The target is the bacterial peroxide stress protein YaaA: MKIVIQCAGTKKQQQPNAGFYTADHQLVKFVADPKKAPKSEHIFYAHPDDISDNQQTWRERLLEYNKSAEKNLFHLFPAYQLYDHKVYQALVKRFGIEKVFILSAGWGLIAADFLIPDYDITFSNAKNVESYAQRKKKDRYDDLCQIVNDGEDIIFVGGKDYQPLFKKLTADLSGLKKIFYNATQTPVAERGYCFERFITTQKTNWQYTCAQALIDGKI

The starting design is a 90-residue minibinder: MSRRRERERRRKIKQVIEEMKPVAETAAAIIRAIGEAGGSQKAKNAVIDALIEIIQAVAEKYGLSPEDQEYVKMALLSQLFALVFAKRGR

Predicted structure:
Amino acid sequence: MKIVIQCAGTKKQQQPNAGFYTADHQLVKFVADPKKAPKSEHIFYAHPDDISDNQQTWRERLLEYNKSAEKNLFHLFPAYQLYDHKVYQALVKRFGIEKVFILSAGWGLIAADFLIPDYDITFSNAKNVESYAQRKKKDRYDDLCQIVNDGEDIIFVGGKDYQPLFKKLTADLSGLKKIFYNATQTPVAERGYCFERFITTQKTNWQYTCAQALIDGKI
Amino acid sequence: MSRRRERERRRKIKQVIEEMKPVAETAAAIIRAIGEAGGSQKAKNAVIDALIEIIQAVAEKYGLSPEDQEYVKMALLSQLFALVFAKRGR
């Protein structure tokens, strides 16, 4: 059984200089819309799929870094350690690092141990979310899918705003996909997907409570 | 005084980066040549380790703080990797 959980908006404090740099020696910060980001002398705001100064996209550079970075010289976090919530590490402890995946609004469906830089990209339209961080559902990203198609069943724990991306990235995977949801209205049936309601009074952050219930064996 | 110290700090950082830029370019060329010859990741890592030692020595020569030494190392290593994995022009 593989577990996919949505990313969190709140991330742990990075080391001060961790990440990629431009040819002009600015630290790169990944956002949904760099044109709306504030100007900075020291931070270069980029979309993950923008062409960098070496003709690769930043996403391509990240993939090459993960293949070749024996020593993790840029001090990147593995995905499950980036998010500031205890549930991510608890999932890895309970199910094993090879069974846990993160659905990232910036990077796609990634392995829990995939090394990623800090980013500020979300599907959320909450009042406290900066406009440069807002990914629109129609915006095209070269999202990764790092789940091996081996027929193992897949569980998704995440909010409604992340379901379309999960479905897109897992559509060709042969295992049964179970999606937890919290709304009272039953989702429309889709081949290869089953839906299980997680009953809760929470309207936000219920995915963490749901993930903890999985860890505890209650569901 | 803090303005004068900050200008001096930025000048030293710029000097280290400018002095090290051609060294990083040479290291990138060596790493690419090792790869094209079918050489090992161990050989490539030895070049990276040598570059890091040179960066540290030059940064110490200019009197950079430990924080500024780490900054110039990260910036130069990012440039190194960009050069090693660069797509050739089309």

The site on YaaA combines helical residues, including Glu60, Arg61, Glu64 and Tyr65, with loops carrying Tyr21, His25, Asn54 and the stretch from Glu70 to His75. The binder meets it mainly through helix 3, with further contacts from helices 1 and 2 and the C-terminal loop. Every structure and binding outcome here is computed, not measured. Each variant is built on and compared with the baseline, the best design so far, and all substitutions are in the binder.

Q: Is Ser78Val something I'd regret ordering, binding-wise?

A: Probably; predicted binding gets far worse. Binder Ser78, in helix 3, hydrogen-bonds to target Arg61 and the backbone of target Tyr21, and lies against target Phe74. Valine replaces the hydroxyl with a branched hydrocarbon, which likely suits this polar spot poorly. The variant cannot be placed reliably on the target, and the starting design remains the baseline.

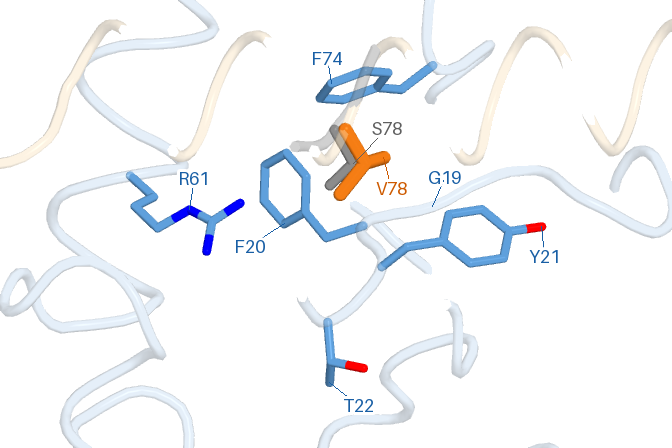
Ser78Val, with the old side chain gray, the new one orange and target residues, including Tyr21, Arg61 and Phe74, blue. In every panel, a dashed line is a polar contact in that particular model; the text goes by what most predictions agree on, which may be fewer bonds.

Q: Does Phe81His+Arg88Pro favour or disfavour binding to the target?

A: It is predicted to favour binding. In helix 3, binder Phe81 rests against target Tyr65 and Phe74. Histidine keeps both contacts, reaches target Arg61 and hydrogen-bonds to the Tyr65 backbone, so a polar ring may suit this site. Binder loop position 88 makes no lasting contact either way, while binder Asn45 gains one with target Lys71. Neither substitution can be credited alone, and both enter the baseline.

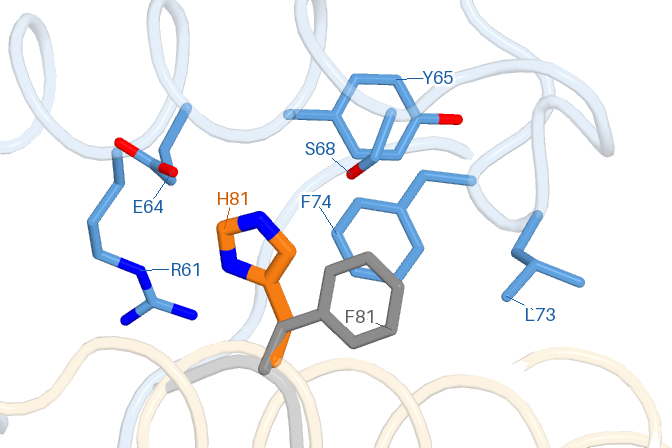
Phe81His among target Arg61, Tyr65 and Phe74.

Q: How does Lys21Ile+Asp49Gly alter the way the binder recognises the target?

A: Modelled recognition worsens. Binder Asp49, in helix 2, loses its salt bridge to target Lys71, and binder Asn45 also loses contact with that lysine. In helix 1, the new Ile21 only grazes target His25. Contacts gained elsewhere apparently fail to compensate, and glycine may also loosen the helix. The baseline stays.

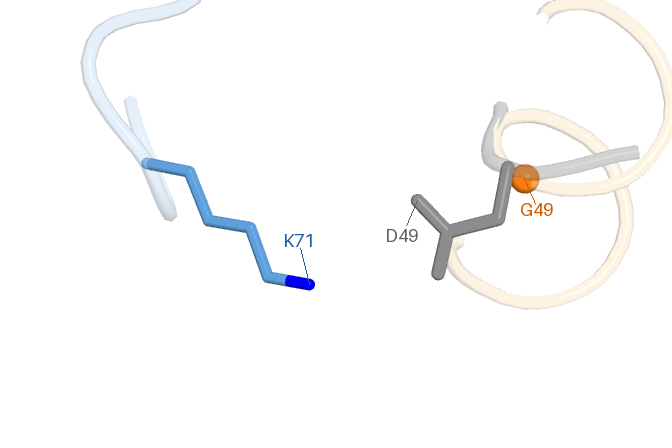
Asp49Gly beside target Lys71.

Q: Does Ala75Val+Ala86Glu raise binding?

A: It doesn't; predicted binding is about flat. Binder Val75, in helix 3, keeps alanine's contact with target Tyr21 and adds target His25, while Glu86 in the binder's loop leans more fully on target Asn54. Binder Gln79 gains a hydrogen bond to His25, but binder Ser78 loses one to target Arg61. Gains and losses may cancel, and the pair is not kept.

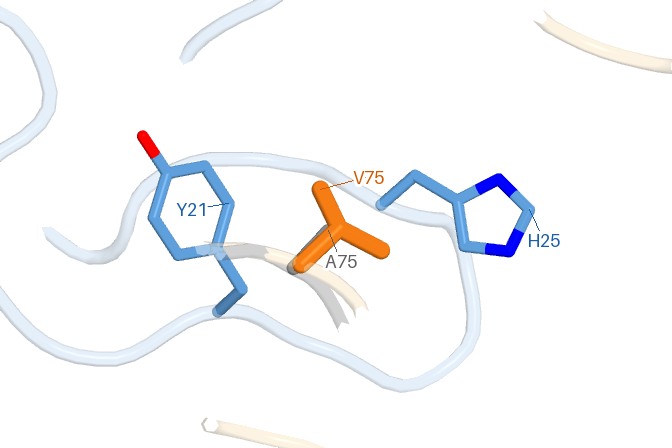
Ala75Val with target Tyr21 and His25.

Q: Would I regret ordering Ser78Asp+His81Gln?

A: Probably; computed binding gets far worse. These helix 3 positions in the baseline hydrogen-bond to target Tyr21, Arg61 and Tyr65, and both touch target Phe74. The variant has no trustworthy bound arrangement to inspect. Aspartate might seem a partner for Arg61, but burying a charge is costly, and glutamine gives up the ring. Either could be responsible, and both are dropped.

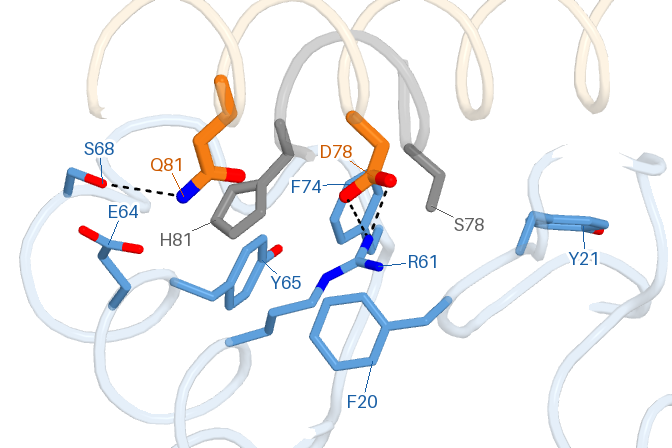
Ser78Asp+His81Gln amid target Tyr21, Arg61, Tyr65 and Phe74.

Q: Is Arg10Asn favourable or unfavourable for binding?

A: Neither, by prediction. Binder Arg10, in helix 1, forms a salt bridge with target Glu41, whereas the shorter, neutral asparagine finds no steady partner. Such a bridge may be worth little at the edge of an interface, where water competes for both charges. The baseline keeps arginine.

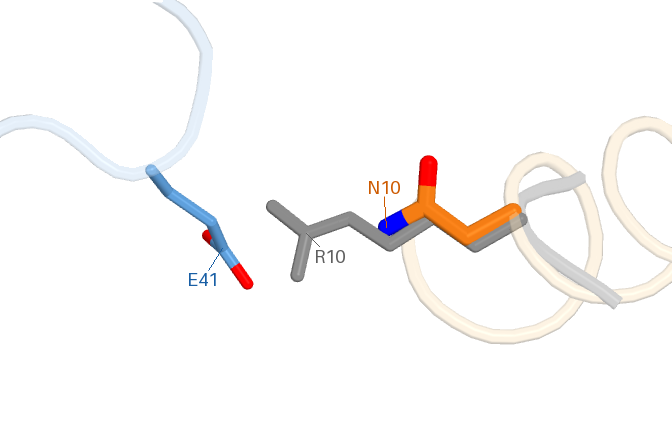
Arg10Asn near target Glu41.

Q: What does Ser78Glu+Phe85Leu do to recognition of the target?

A: Predicted recognition worsens sharply. The pair removes the binder's Ser78 hydroxyl and, further along helix 3, the Phe85 ring that lies against target Glu64. No dependable complex emerges, so the new contacts are unknown. A long, charged glutamate probably fits the serine's space badly, though leucine may share the blame. Neither is kept.

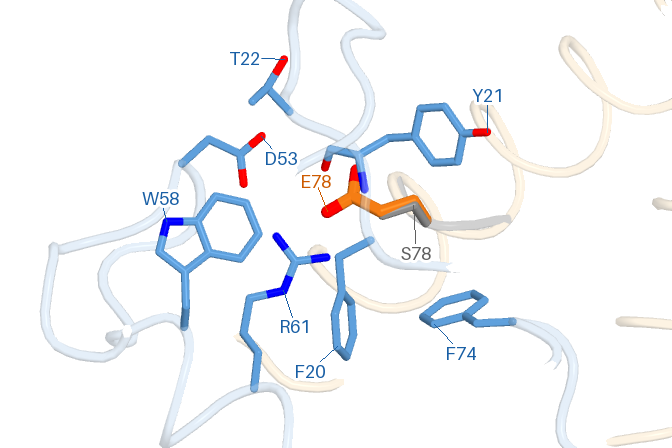
Ser78Glu, with the variant laid onto the baseline's pose, near target Tyr21, Arg61 and Phe74.

Q: Does Ala86Thr+Arg90Gly strengthen binding?

A: It doesn't; it lowers predicted binding. Both positions are in the binder's terminal loop. Residue 86 only brushes target Asn54 before and after, and residue 90 has no stable contact in either model. The backbone of binder Phe85 even gains a hydrogen bond to Asn54, so the contacts do not explain the decline. The baseline stands.

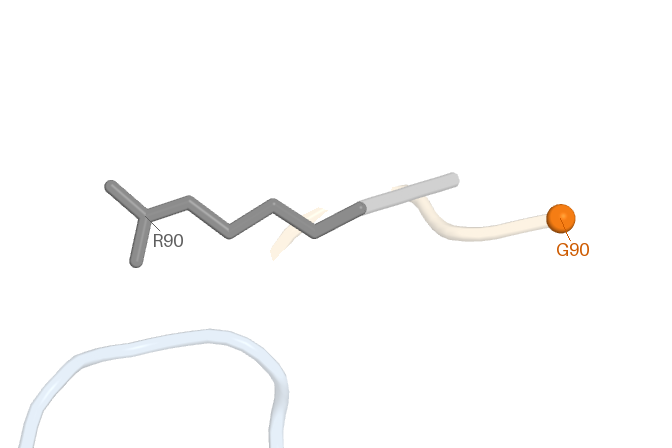
Arg90Gly, with the old binder laid onto the new pose and no target residue close enough to draw.

Q: Is Tyr71Thr an order I'd regret?

A: Probably; binding is expected to get worse. Binder Tyr71, in helix 3, sits against target Tyr21 and His25 and hydrogen-bonds to the His25 backbone. Threonine trades all this for a hydrogen bond to target Asn17. It seems too short to cover the surface the aromatic ring spans, and tyrosine stays.

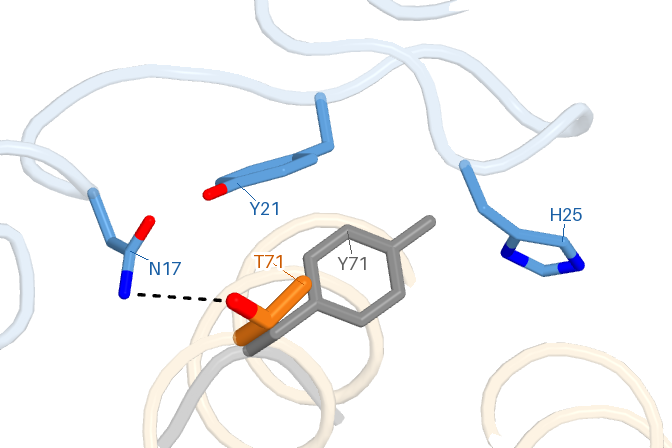
Tyr71Thr with target Asn17, Tyr21 and His25.

Q: Does Leu51Phe work for or against binding?

A: It favours binding in the model. Binder position 51, in helix 2, has no persistent target contact as either residue, although binder Ala75 gains contact with target His25. The larger ring may improve the binder's internal packing and help position helix 3, but the contacts do not establish this. Phe51 joins the baseline.

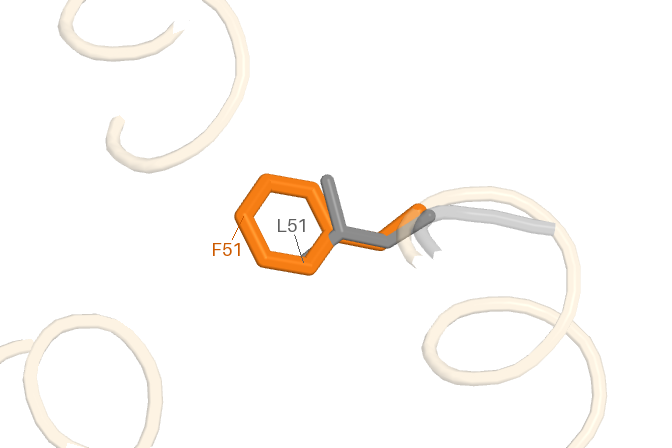
Leu51Phe, with no target residue near enough to show.

Q: How does Arg10Leu+Arg90Lys change recognition?

A: Computed recognition worsens. In the current baseline, binder Arg90 reaches the target, touching Ile51, hydrogen-bonding to the Gln55 backbone and pairing with Glu60. Lysine keeps the charge but none of these contacts. Binder Leu10 cannot form the bridge to target Glu41, and binder Ala75 loses target His25. Since Arg10Asn costs little, position 90 is the likelier cause, though it is not isolated. Both arginines stay.

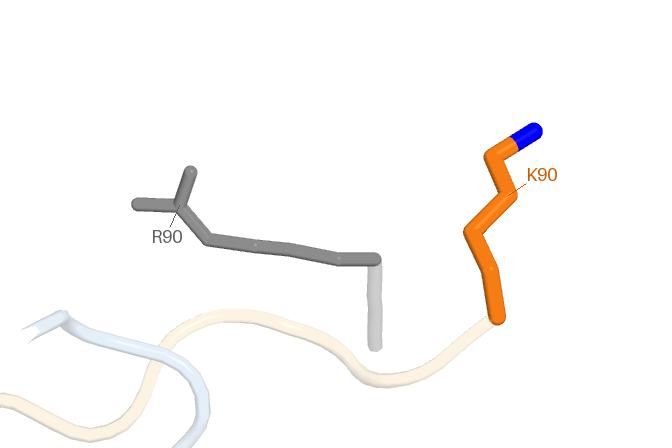
Arg90Lys, with the old binder laid onto the new pose and no target residue within drawing range.

Q: Does Ile17Val raise binding?

A: It doesn't; modelled binding is essentially level. Binder residue 17, in helix 1, contacts target His25 as either isoleucine or valine. Removing a methyl group apparently leaves enough hydrophobic surface against that ring, and the baseline is unchanged.

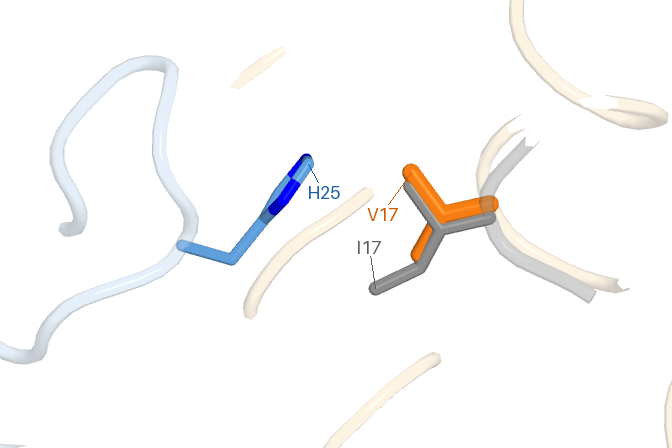
Ile17Val next to target His25.

Q: Binding-wise, would I be sorry to order Asp49Ser+Ala86Lys?

A: Probably; predicted binding gets worse. Binder Ser49 only skims target Lys71, where aspartate makes a salt bridge, while binder Lys86 makes fuller contact with target Asn54 than alanine does. As with the Asp49Gly variant, the missing charge pair is a plausible cause, but a second substitution again clouds the reading. Neither is carried forward.

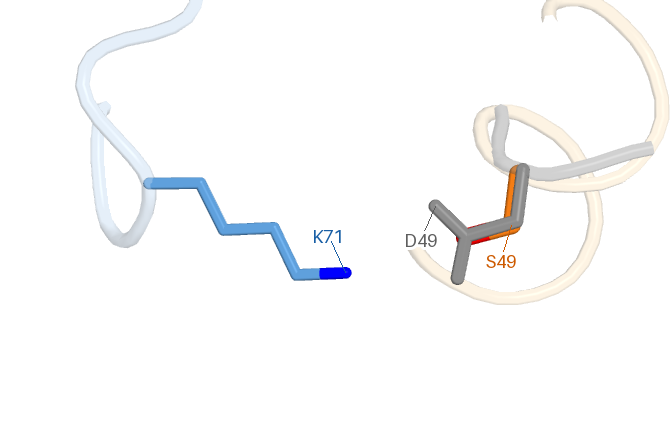
Asp49Ser beside target Lys71.

Q: Does His81Arg favour or disfavour binding?

A: It is predicted to disfavour binding strongly. Binder His81 nestles among target Glu64, Tyr65 and Phe74, and with arginine the binder's placement becomes uncertain. Although Glu64 offers an opposite charge, a long, flexible side chain may fit poorly where a compact ring sits, and target Arg61 could repel it. Histidine stays.

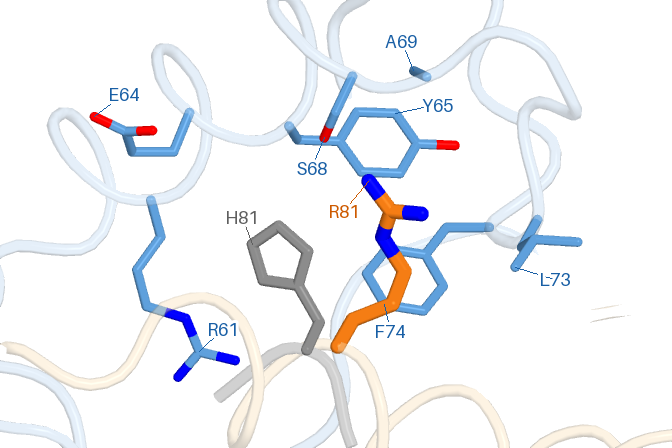
His81Arg among target Arg61, Glu64, Tyr65 and Phe74.

Q: How does Ser78Gln alter recognition of YaaA?

A: Recognition is predicted to worsen greatly. Binder Gln78 hydrogen-bonds to the backbone of target Gly19 and Tyr21 and contacts target Phe20, Tyr21 and Phe74, but serine's hydrogen bonds to target Arg61 are gone. Variants with valine, aspartate, glutamate and glutamine here all fare far worse, suggesting a need for small size, a hydroxyl or both. Serine is retained.

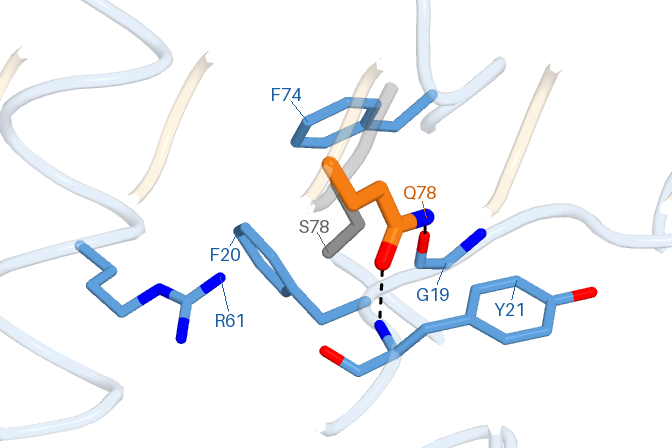
Ser78Gln with target Gly19, Phe20, Tyr21, Arg61 and Phe74.

Q: Does Ile17Phe increase binding?

A: It does, according to the prediction. Binder Phe17 meets target His25, as isoleucine does, while binder Ala75 loses its contact there. With valine about equal to isoleucine, the gain plausibly comes from a broad aromatic face against the histidine ring. Phe17 enters the baseline.

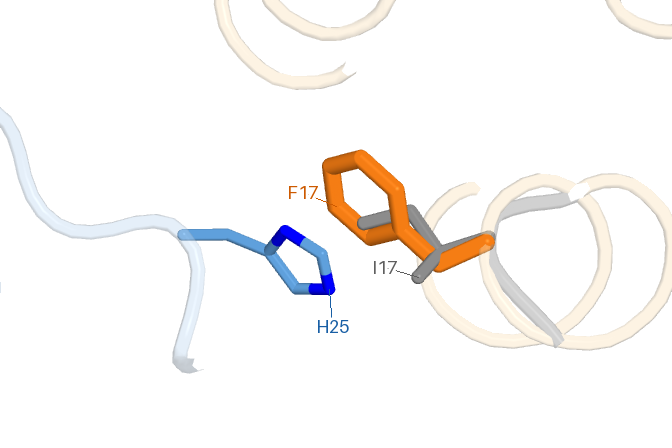
Ile17Phe next to target His25.

Q: Is Ala82Trp+Ala86Ser something I'd regret ordering?

A: Probably; computed binding gets far worse. Binder Ala82, in helix 3, touches target Asn54 and hydrogen-bonds to it through its backbone. Tryptophan instead engages target Phe20, Tyr21 and Arg61, while binder residue 86 still only grazes Asn54. Despite new contacts elsewhere, binder Ser78 loses its backbone hydrogen bond to Arg61, and binder Asn45 its bond to target Glu70. The bulky ring may shift the interface, though it is not tested alone. The baseline holds.

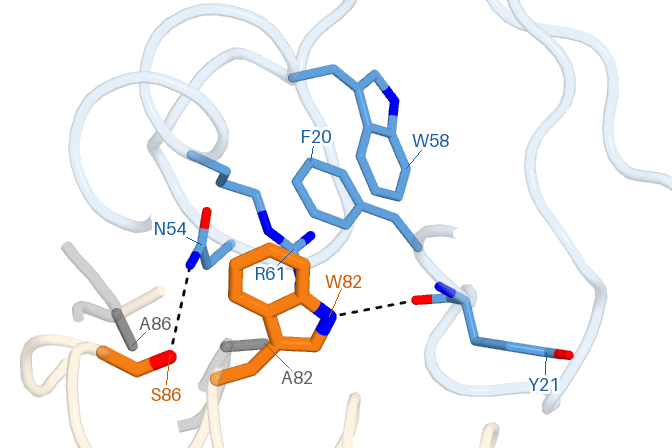
Ala82Trp+Ala86Ser with target Phe20, Tyr21, Asn54 and Arg61.

Q: Does Asp49Asn+Lys87Glu help or hinder binding?

A: It hinders predicted binding. Binder Asp49 pairs with target Lys71, while Lys87 in the binder's loop pairs with target Glu60, lies along target Gln55 and Gln56, and makes a backbone hydrogen bond with target Asn54. Neither replacement holds a steady contact, and binder Asn45 loses its bond to target Glu70. Neutralising one charge and reversing the other likely spoils the electrostatic match. Both are dropped.

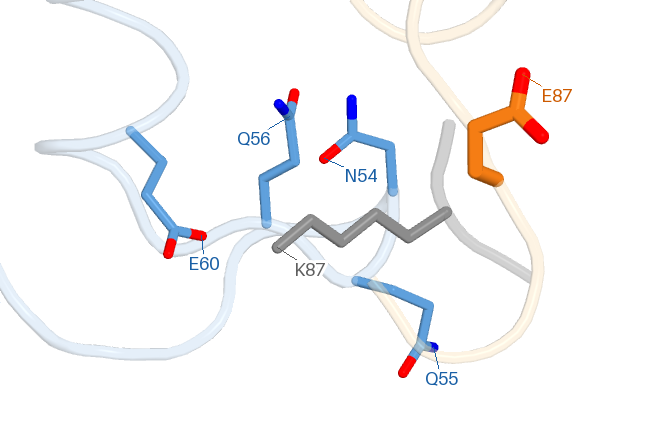
Lys87Glu with target Asn54, Gln55, Gln56 and Glu60.

The best design overall carries Ile17Phe+Leu51Phe+Phe81His+Arg88Pro. It is predicted to bind far better than the start, with a confidently modelled interface.

Its sequence is: MSRRRERERRRKIKQVFEEMKPVAETAAAIIRAIGEAGGSQKAKNAVIDAFIEIIQAVAEKYGLSPEDQEYVKMALLSQLHALVFAKPGR

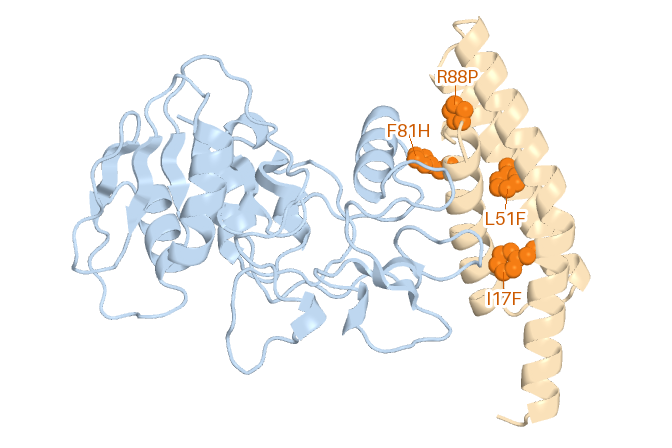
The whole final complex, with the target pale blue, the binder pale orange and side chains that differ from the start as orange spheres.

The predictions favour a binder whose helix 3 carries the interface. They prefer a small serine at 78, bonded to target Tyr21 and Arg61, a compact ring such as histidine at 81 against target Tyr65 and Phe74, and probably a small residue at 82 beside target Asn54. Aromatic side chains at binder positions 17 and 71 suit the surface around target His25, while binder Met74, Leu77 and Phe85 supply further packing. Phenylalanine at binder position 51 helps without steady target contact.

Around this core, the predictions favour an acid at binder position 49 facing target Lys71, a lysine at 87 facing target Glu60, and an arginine kept at 90, though the evidence for each comes from paired substitutions. They argue against larger or charged side chains at binder position 78, arginine at 81, tryptophan at 82 and loss of the ring at 71, even where the replacement offers new contacts.